A binder to this site had to cover exposed hydrocarbon, satisfy backbone groups that would otherwise bond to water, and accommodate charged side chains nearby, all across a surface of helix, strand and loop. The target was an FMN-binding protein related to pyridoxamine 5'-phosphate oxidase, from Granulicella sibirica, possibly a single domain of it. The binder was a nanobody.

Target sequence: MPHLVTLLPDGTPRTSPAWFSYDGEFLKFTATTSHIVYTTIATNPHVAVSIADPQYGMRYLEIRGVIEKIEPDPEATLLYAVGKKHNYEFAPQAVLPAPRVILWMRPTATTSFNGSK

Starting nanobody: EVQLVESGGGLVQAGGSLRLSCVASGITVSTSSLAWYRQPPGNERDWVATIIGSSTSYADSVKGRFTVSRDNAKNTLYLQMNSLEPEDTATYYCWDLKHNIWGQGTLVTVSS

Backbone model:
């Protein structure tokens, strides 16, 4: 399970679990405009993702980057696509609380740790 | 009530320049996250640029030619468009991300 780190307006970090789609250039995250992930990146677009190895938690990949594009997704296409990839059914679109967007993260740096030592 | 009004569009020859304006009311441009989109005739809206805080980002097709800036005194977002190409022909919209509000658009036509 990836964990996304965003910065509050005062520079304080926060983290939450987040599935994403990767197209070879961007990591794409789904959010609503009322969700704290969106409201934090609306003031500071610098983010990081931590992905731990499910078999050995000391082995991980960190990706740092910047949210470059925010795209309307009124049909929640990314939400349902990442749900399908992870065998999870999300609630129908008609009950969503606020406009949904796709957040496009460009990777700028990576760090990895093998955990073997 | 949040309103965005685009202006500055028109007919320009390829290689020319235009500056678009997005005048805002009901929000403060200096502290808002805003974007420019464009809709070519007969096509869907395409992302052009985003400004969040001091960070600006651009679609690959406009990088190096287009620049986003704010004028806080006039509560206005600008899009400076240089080296215009016929493919830049579109209606240009500004978008307030937080409130999901769009302007009415301003038409840019680039002739060859």

All structures and changes in binding described here were computed predictions, not observations. Numbering ran sequentially along each chain, without an antibody scheme.

At the outset, the nanobody's CDR1 and CDR2 met the target around Ala42 and Pro45, while CDR3 lay against target Tyr38, Ile70 and Pro72. Binder Tyr37 and Thr50 hydrogen-bonded to the backbone of target Ile70 and Glu68, respectively. Each mutant was made from, and compared with, the current lead, initially this starting design. All edits were in the nanobody.

The first mutant was p.Ile52Met + p.Ser55Met, both in CDR2. Ile52 had rested against target Ala42, Thr43 and Pro45, and Ser55 had grazed Pro45 and Val66. It scored far below the current lead. No reliable pose emerged. Flexible methionine may have replaced branched isoleucine poorly, but either edit could have been responsible.

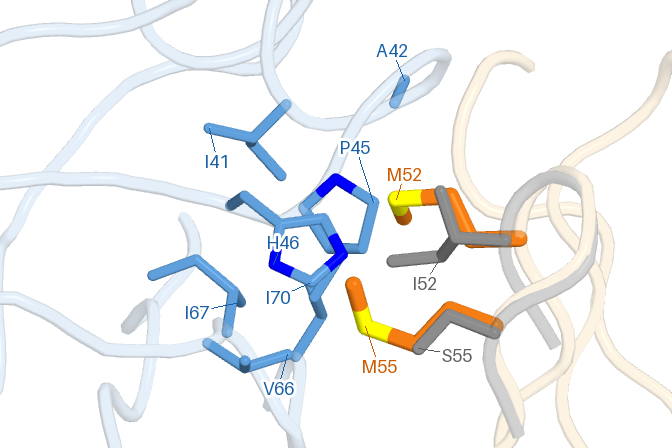
The p.Ile52Met + p.Ser55Met mutant laid onto the earlier pose near Ala42, Pro45 and Val66, with old side chains gray, new ones orange and target residues blue. Throughout, dashed lines are the polar contacts of just the one model drawn; only those that persist from model to model count as bonds in the text.

In p.Ser33Asn + p.Ser57Trp, the edits replaced a CDR1 serine that touched target Ala42 and hydrogen-bonded to its backbone, and a CDR2 serine lying against target Glu68. The modelled interface deteriorated sharply. The complex could not be placed with confidence, perhaps because one or both sites lacked room for a larger residue.

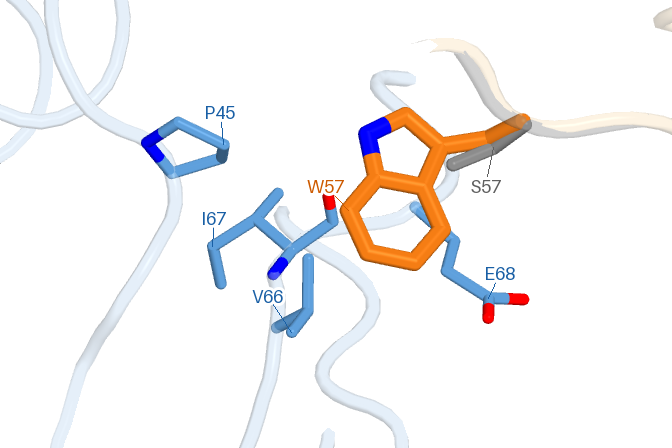
The p.Ser57Trp edit laid onto the earlier pose, beside target Val66, Ile67 and Glu68.

The pair p.Ser55Gln + p.Leu97Tyr changed the lightly engaged Ser55 and CDR3's Leu97, which touched target Ile70 and made a backbone hydrogen bond to target Tyr38. The mutant scored level with the current lead and was not kept. Gln55 settled against Pro45 and Val66, while Tyr97 contacted Tyr38 and Ile70 without the hydrogen bond. Gains and losses may have cancelled.

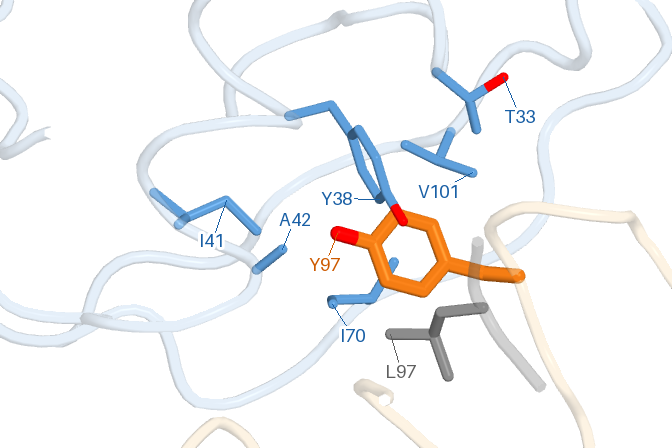
The p.Leu97Tyr edit among target Tyr38, Ile70 and Val101.

With p.Thr50Arg + p.Asn100Arg, arginines replaced the threonine bonded to the target's Glu68 backbone and an asparagine that brushed target Pro99. This mutant scored below the current lead. Its pose was uncertain. Although acidic Glu68 was nearby, a long arginine would be unlikely to reproduce the short reach of a hydroxyl to the backbone.

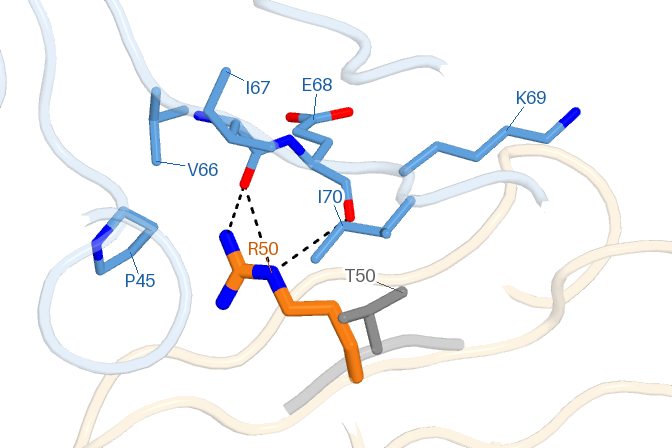
The p.Thr50Arg edit near target Glu68, Lys69 and Ile70.

Next came p.Ser33Ala + p.Leu34Met in CDR1. Ser33 had bonded to target Ala42, whereas Leu34 had no steady partner. The modelled interface improved greatly, and this mutant became the current lead. Ala33 still touched Ala42, and Met34 just reached target Ile70. Binder Ala35, Tyr37 and Thr50 gained packing with target Ile70, Glu71 and Glu68, respectively, while Leu97 lost its hydrogen bond. A methyl group, cheaper to bury than a hydroxyl, may have allowed closer seating, though neither edit was tested alone.

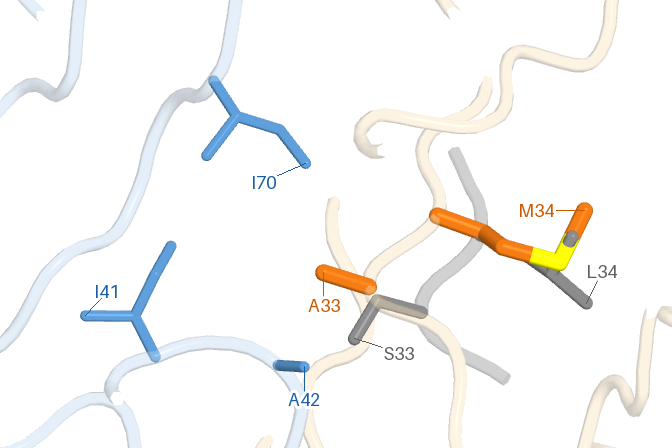
The p.Ser33Ala + p.Leu34Met edits with target Ile41, Ala42 and Ile70.

The mutant p.Gly53Ile + p.Leu97Phe altered a glycine that skimmed target Ala42 and Thr43, and the leucine now nestled among target Ile41, Ile70 and Val101. It scored far below the current lead. Ile53 met Thr43, and Phe97 touched Tyr38, Ala42, Ile70 and Val101, but the newly gained packing of binder Ala35, Tyr37 and Thr50 disappeared. Added bulk may have shifted the nanobody, or the CDR2 turn may have needed glycine's flexibility.

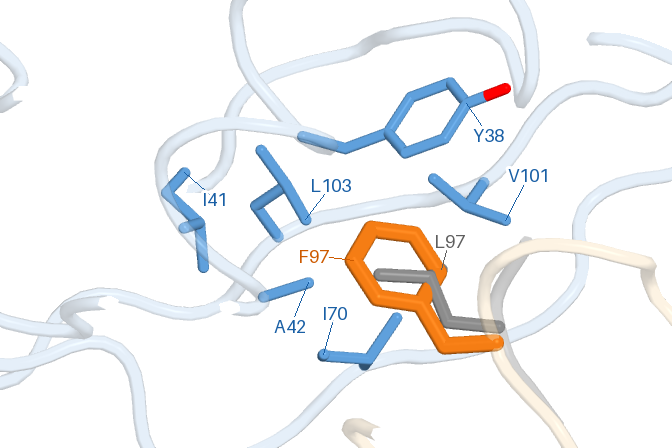
The p.Leu97Phe edit among target Tyr38, Ala42, Ile70 and Val101.

The single edit p.Met34Tyr replaced a side chain that only grazed target Ile70. The modelled interface improved, and Tyr34 was carried forward. It had no steady target contact itself. Binder Leu97 regained its bond to target Tyr38, while the extra packing of binder Ala35, Tyr37 and Thr50 was lost. The contacts did not clearly explain the gain, which may have arisen within the nanobody.

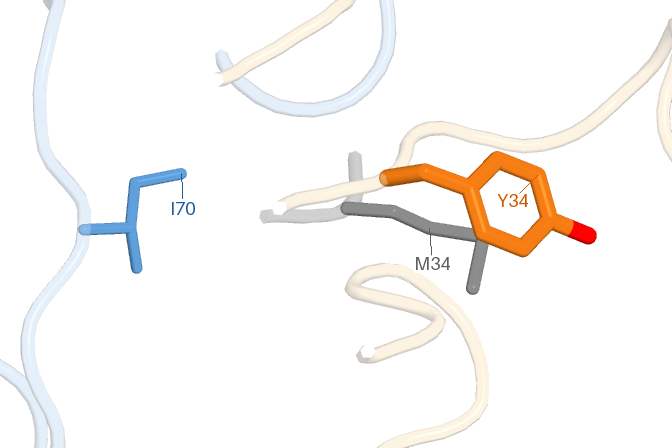
The p.Met34Tyr edit, shown with target Ile70.

Another single edit, p.Ser55Tyr, changed a serine that by now rested on target Pro45. The modelled interface was essentially unchanged, and serine stayed. The ring contacted both Pro45 and Val66, as glutamine had, suggesting a tolerant position where wider coverage earned little.

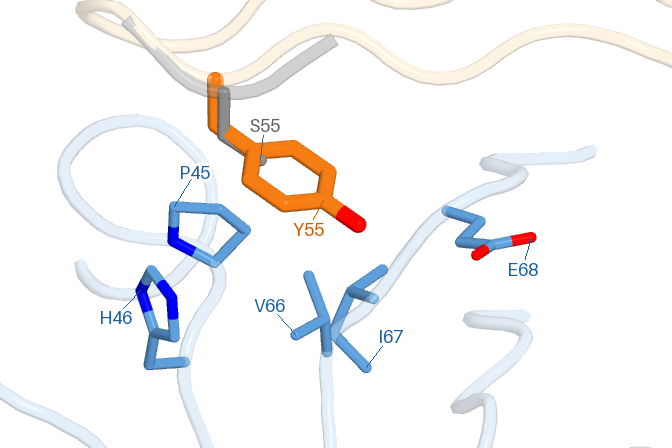
The p.Ser55Tyr edit beside target Pro45, His46 and Val66.

In p.Ile52Leu + p.Asn100Asp, the original residues were the isoleucine spanning target Ala42, Thr43 and Pro45 and the asparagine at the fringe of target Pro99. The result scored below the current lead. Leu52 kept Ala42 and Pro45 and reached Ile67 and Ile70, but left Thr43, and binder Gly53 gained a backbone-to-backbone bond with Ala42. Asp100 remained peripheral. Either the altered branching or the new charge could have outweighed the added contacts.

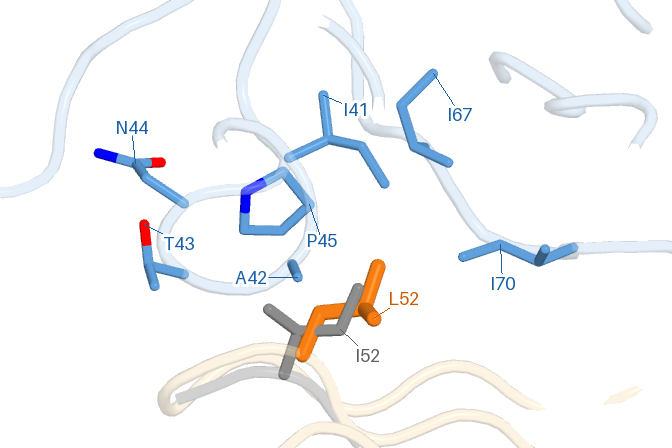
The p.Ile52Leu edit among target Ala42, Thr43, Pro45, Ile67 and Ile70.

The combination p.Ala33Tyr + p.Ser57Thr enlarged the residues facing target Ala42 and Glu68, respectively. A steep deterioration of the modelled interface followed. No dependable pose was found. A ring may not have fitted where a methyl group had sat against the helix, although the threonine was also suspect.

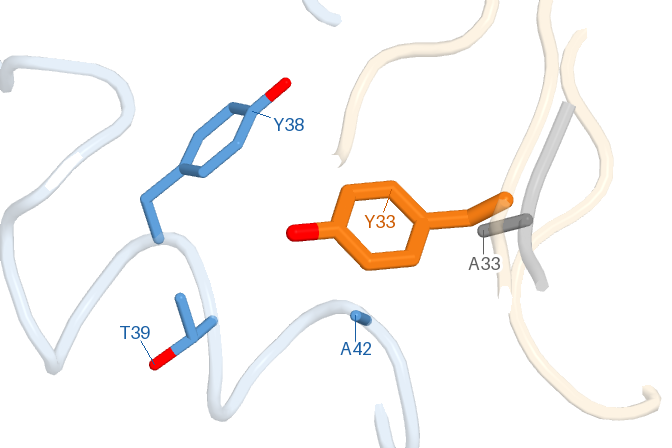
The p.Ala33Tyr edit near target Tyr38, Thr39 and Ala42.

The edits p.Ile52Thr + p.Asn100Gly shrank both the side chain covering target Ala42, Thr43 and Pro45 and the one brushing Pro99. The mutant fell far below the current lead. Thr52 retained only Ala42 and Pro45, Gly100 had no steady partner, and binder Leu97 gained packing with target Tyr38. Threonine preserved isoleucine's branching but probably supplied too little hydrocarbon, and glycine may also have loosened CDR3.

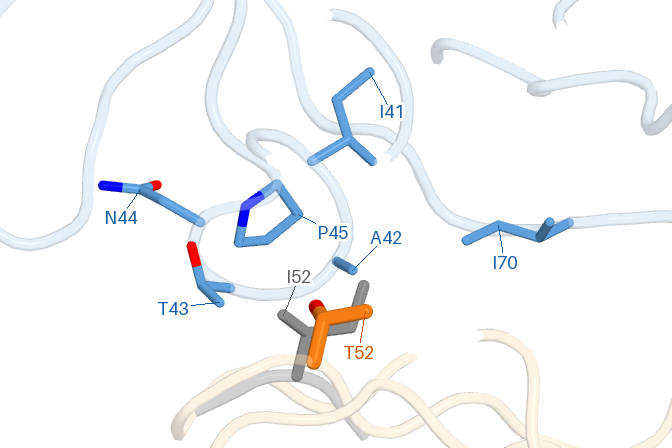
The p.Ile52Thr edit facing target Ala42, Thr43 and Pro45.

In p.Ser57Tyr + p.Leu97Met, the serine had lain against target Glu68, and the leucine had touched target Ile70 and bonded to Tyr38. The modelled interface deteriorated severely. No trustworthy placement remained. As with tryptophan earlier, crowding at binder position 57 was plausible, though methionine's share was unknown.

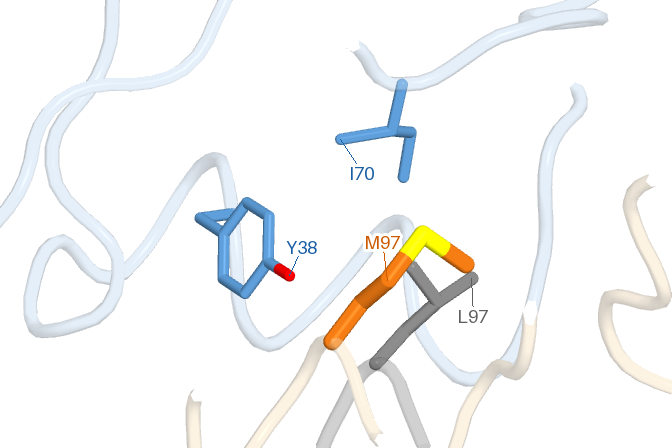
The p.Leu97Met edit with target Tyr38 and Ile70.

The mutant p.Ser57Thr + p.Trp95Phe changed that same serine beside target Glu68 and the CDR3 tryptophan covering target Ile70, Pro72 and Val101. It scored far below the current lead, and its pose was unresolved. A smaller ring might have left that nonpolar patch underfilled, but the accompanying threonine prevented a firm assignment.

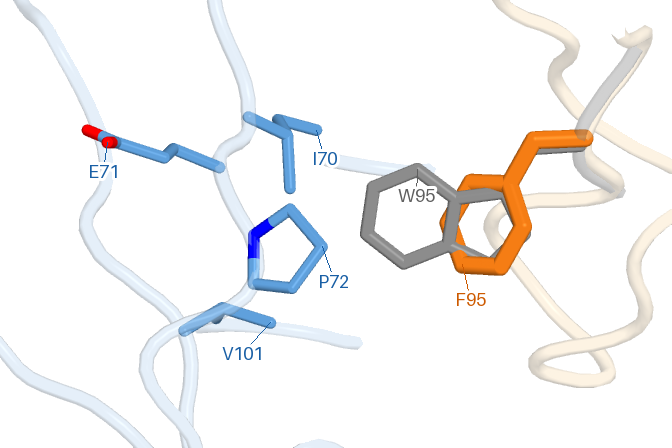
The p.Trp95Phe edit laid onto the earlier pose, near target Ile70, Pro72 and Val101.

With p.Thr50Ser + p.Ser57Thr, a methyl group effectively moved from the residue bonded to the target's Glu68 backbone to the residue lying against Glu68. The modelled interface deteriorated greatly. Both new residues hydrogen-bonded to that backbone, yet binder Ile52 lost target Thr43 and binder Ser55 lost target Pro45. CDR2 had apparently shifted. Every mutant containing Thr57 had fared very poorly, which implicated it without isolating it.

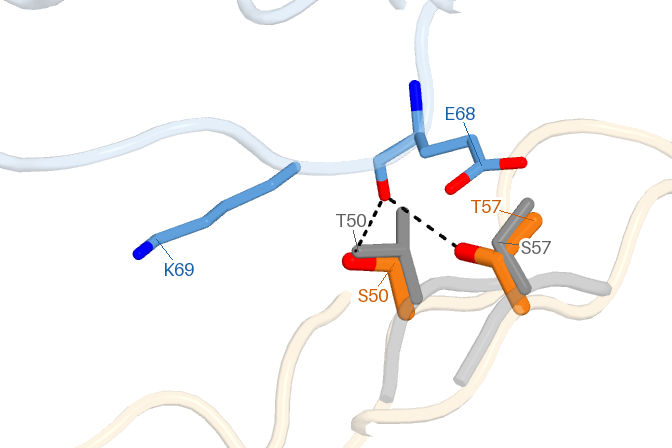
The p.Thr50Ser + p.Ser57Thr edits beside target Glu68 and Lys69.

The pair p.Ser55Thr + p.Leu97Ile replaced the serine on target Pro45 and the leucine that touched target Ile70 and bonded to Tyr38. This mutant scored above the current lead and took its place. Thr55 stayed on Pro45, and Ile97 lay against Tyr38 and Ile70 without the hydrogen bond. Binder Lys98 gained a backbone hydrogen bond to target Thr33, while binder Trp102 left target Pro72. Branching near the backbone may have steadied either loop, but the credit could not be divided.

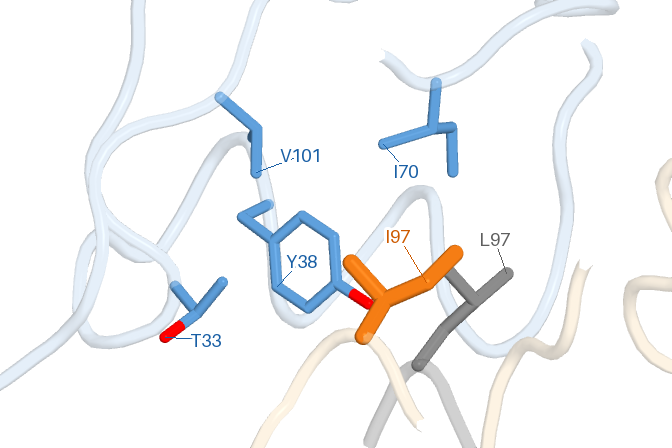
The p.Leu97Ile edit among target Thr33, Tyr38, Ile70 and Val101.

The edit p.Ile52Tyr, made alone, replaced the isoleucine over target Ala42, Thr43 and Pro45. The mutant scored far below the current lead. Tyr52 touched Ile41, Ala42, Pro45, Ile67 and Ile70 and hydrogen-bonded to the backbone of Ile67 and Glu68, and binder Ser57 also bonded to the Glu68 backbone. Like leucine and threonine, however, tyrosine gave up Thr43. Isoleucine's particular fit seemed to matter more than the breadth of contact.

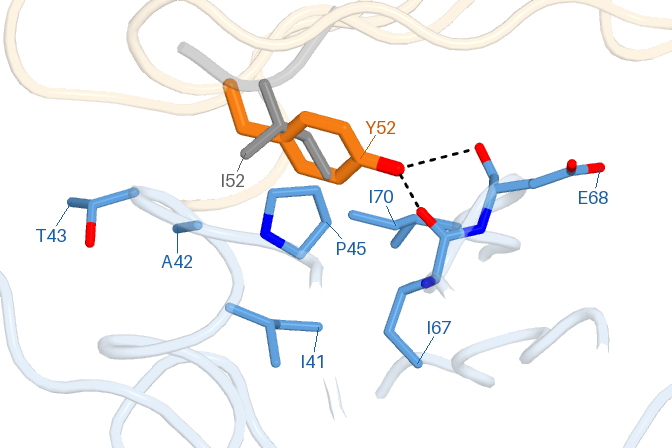
The p.Ile52Tyr edit among target Ala42, Thr43, Pro45, Ile67 and Glu68.

The best design overall was p.Ser33Ala + p.Leu34Tyr + p.Ser55Thr + p.Leu97Ile. It scored far above the start, with a confidently predicted interface.

Final nanobody: EVQLVESGGGLVQAGGSLRLSCVASGITVSTSAYAWYRQPPGNERDWVATIIGSTTSYADSVKGRFTVSRDNAKNTLYLQMNSLEPEDTATYYCWDIKHNIWGQGTLVTVSS

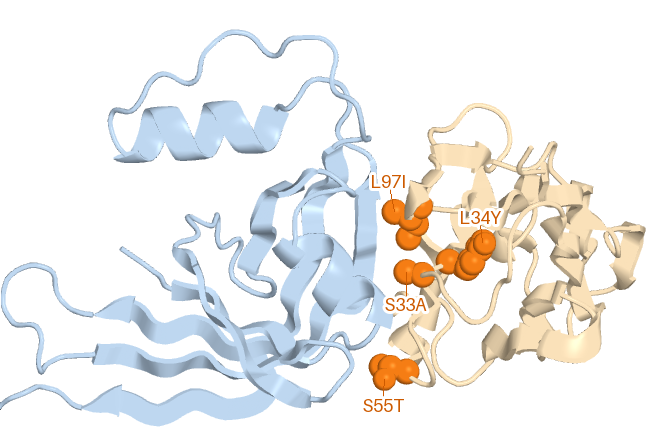
The whole final complex, with the target pale blue, the binder pale orange and side chains that differ from the start as orange spheres.

The predictions favored compact nonpolar residues against the target's helix: alanine at binder position 33 facing Ala42, and isoleucine at 52 spanning Ala42, Thr43 and Pro45. Along the target's strand, the best design kept the hydroxyls of binder Tyr37 and Thr50 bonded to the backbone, with Trp47 over target Glu68 and Lys69 and a small serine at 57. In CDR3, it used broad Trp95 and branched Ile97 to cover the patch formed by target Tyr38, Ile70, Pro72 and Val101. Tyrosine was preferred to methionine at binder position 34 despite making no steady contact, and position 55 tolerated several side chains. Binder Asp60 formed a salt bridge with target Arg106, but the like charges near Asp60 and Lys63 went untested.

The predictions argued against replacing binder Ile52 and, less certainly because those edits came in pairs, against enlarging positions 33, 50, 53 or 57 or shrinking Trp95. Extra contacts and hydrogen bonds were not enough by themselves, and the favored designs preserved a close fit to both helix and strand.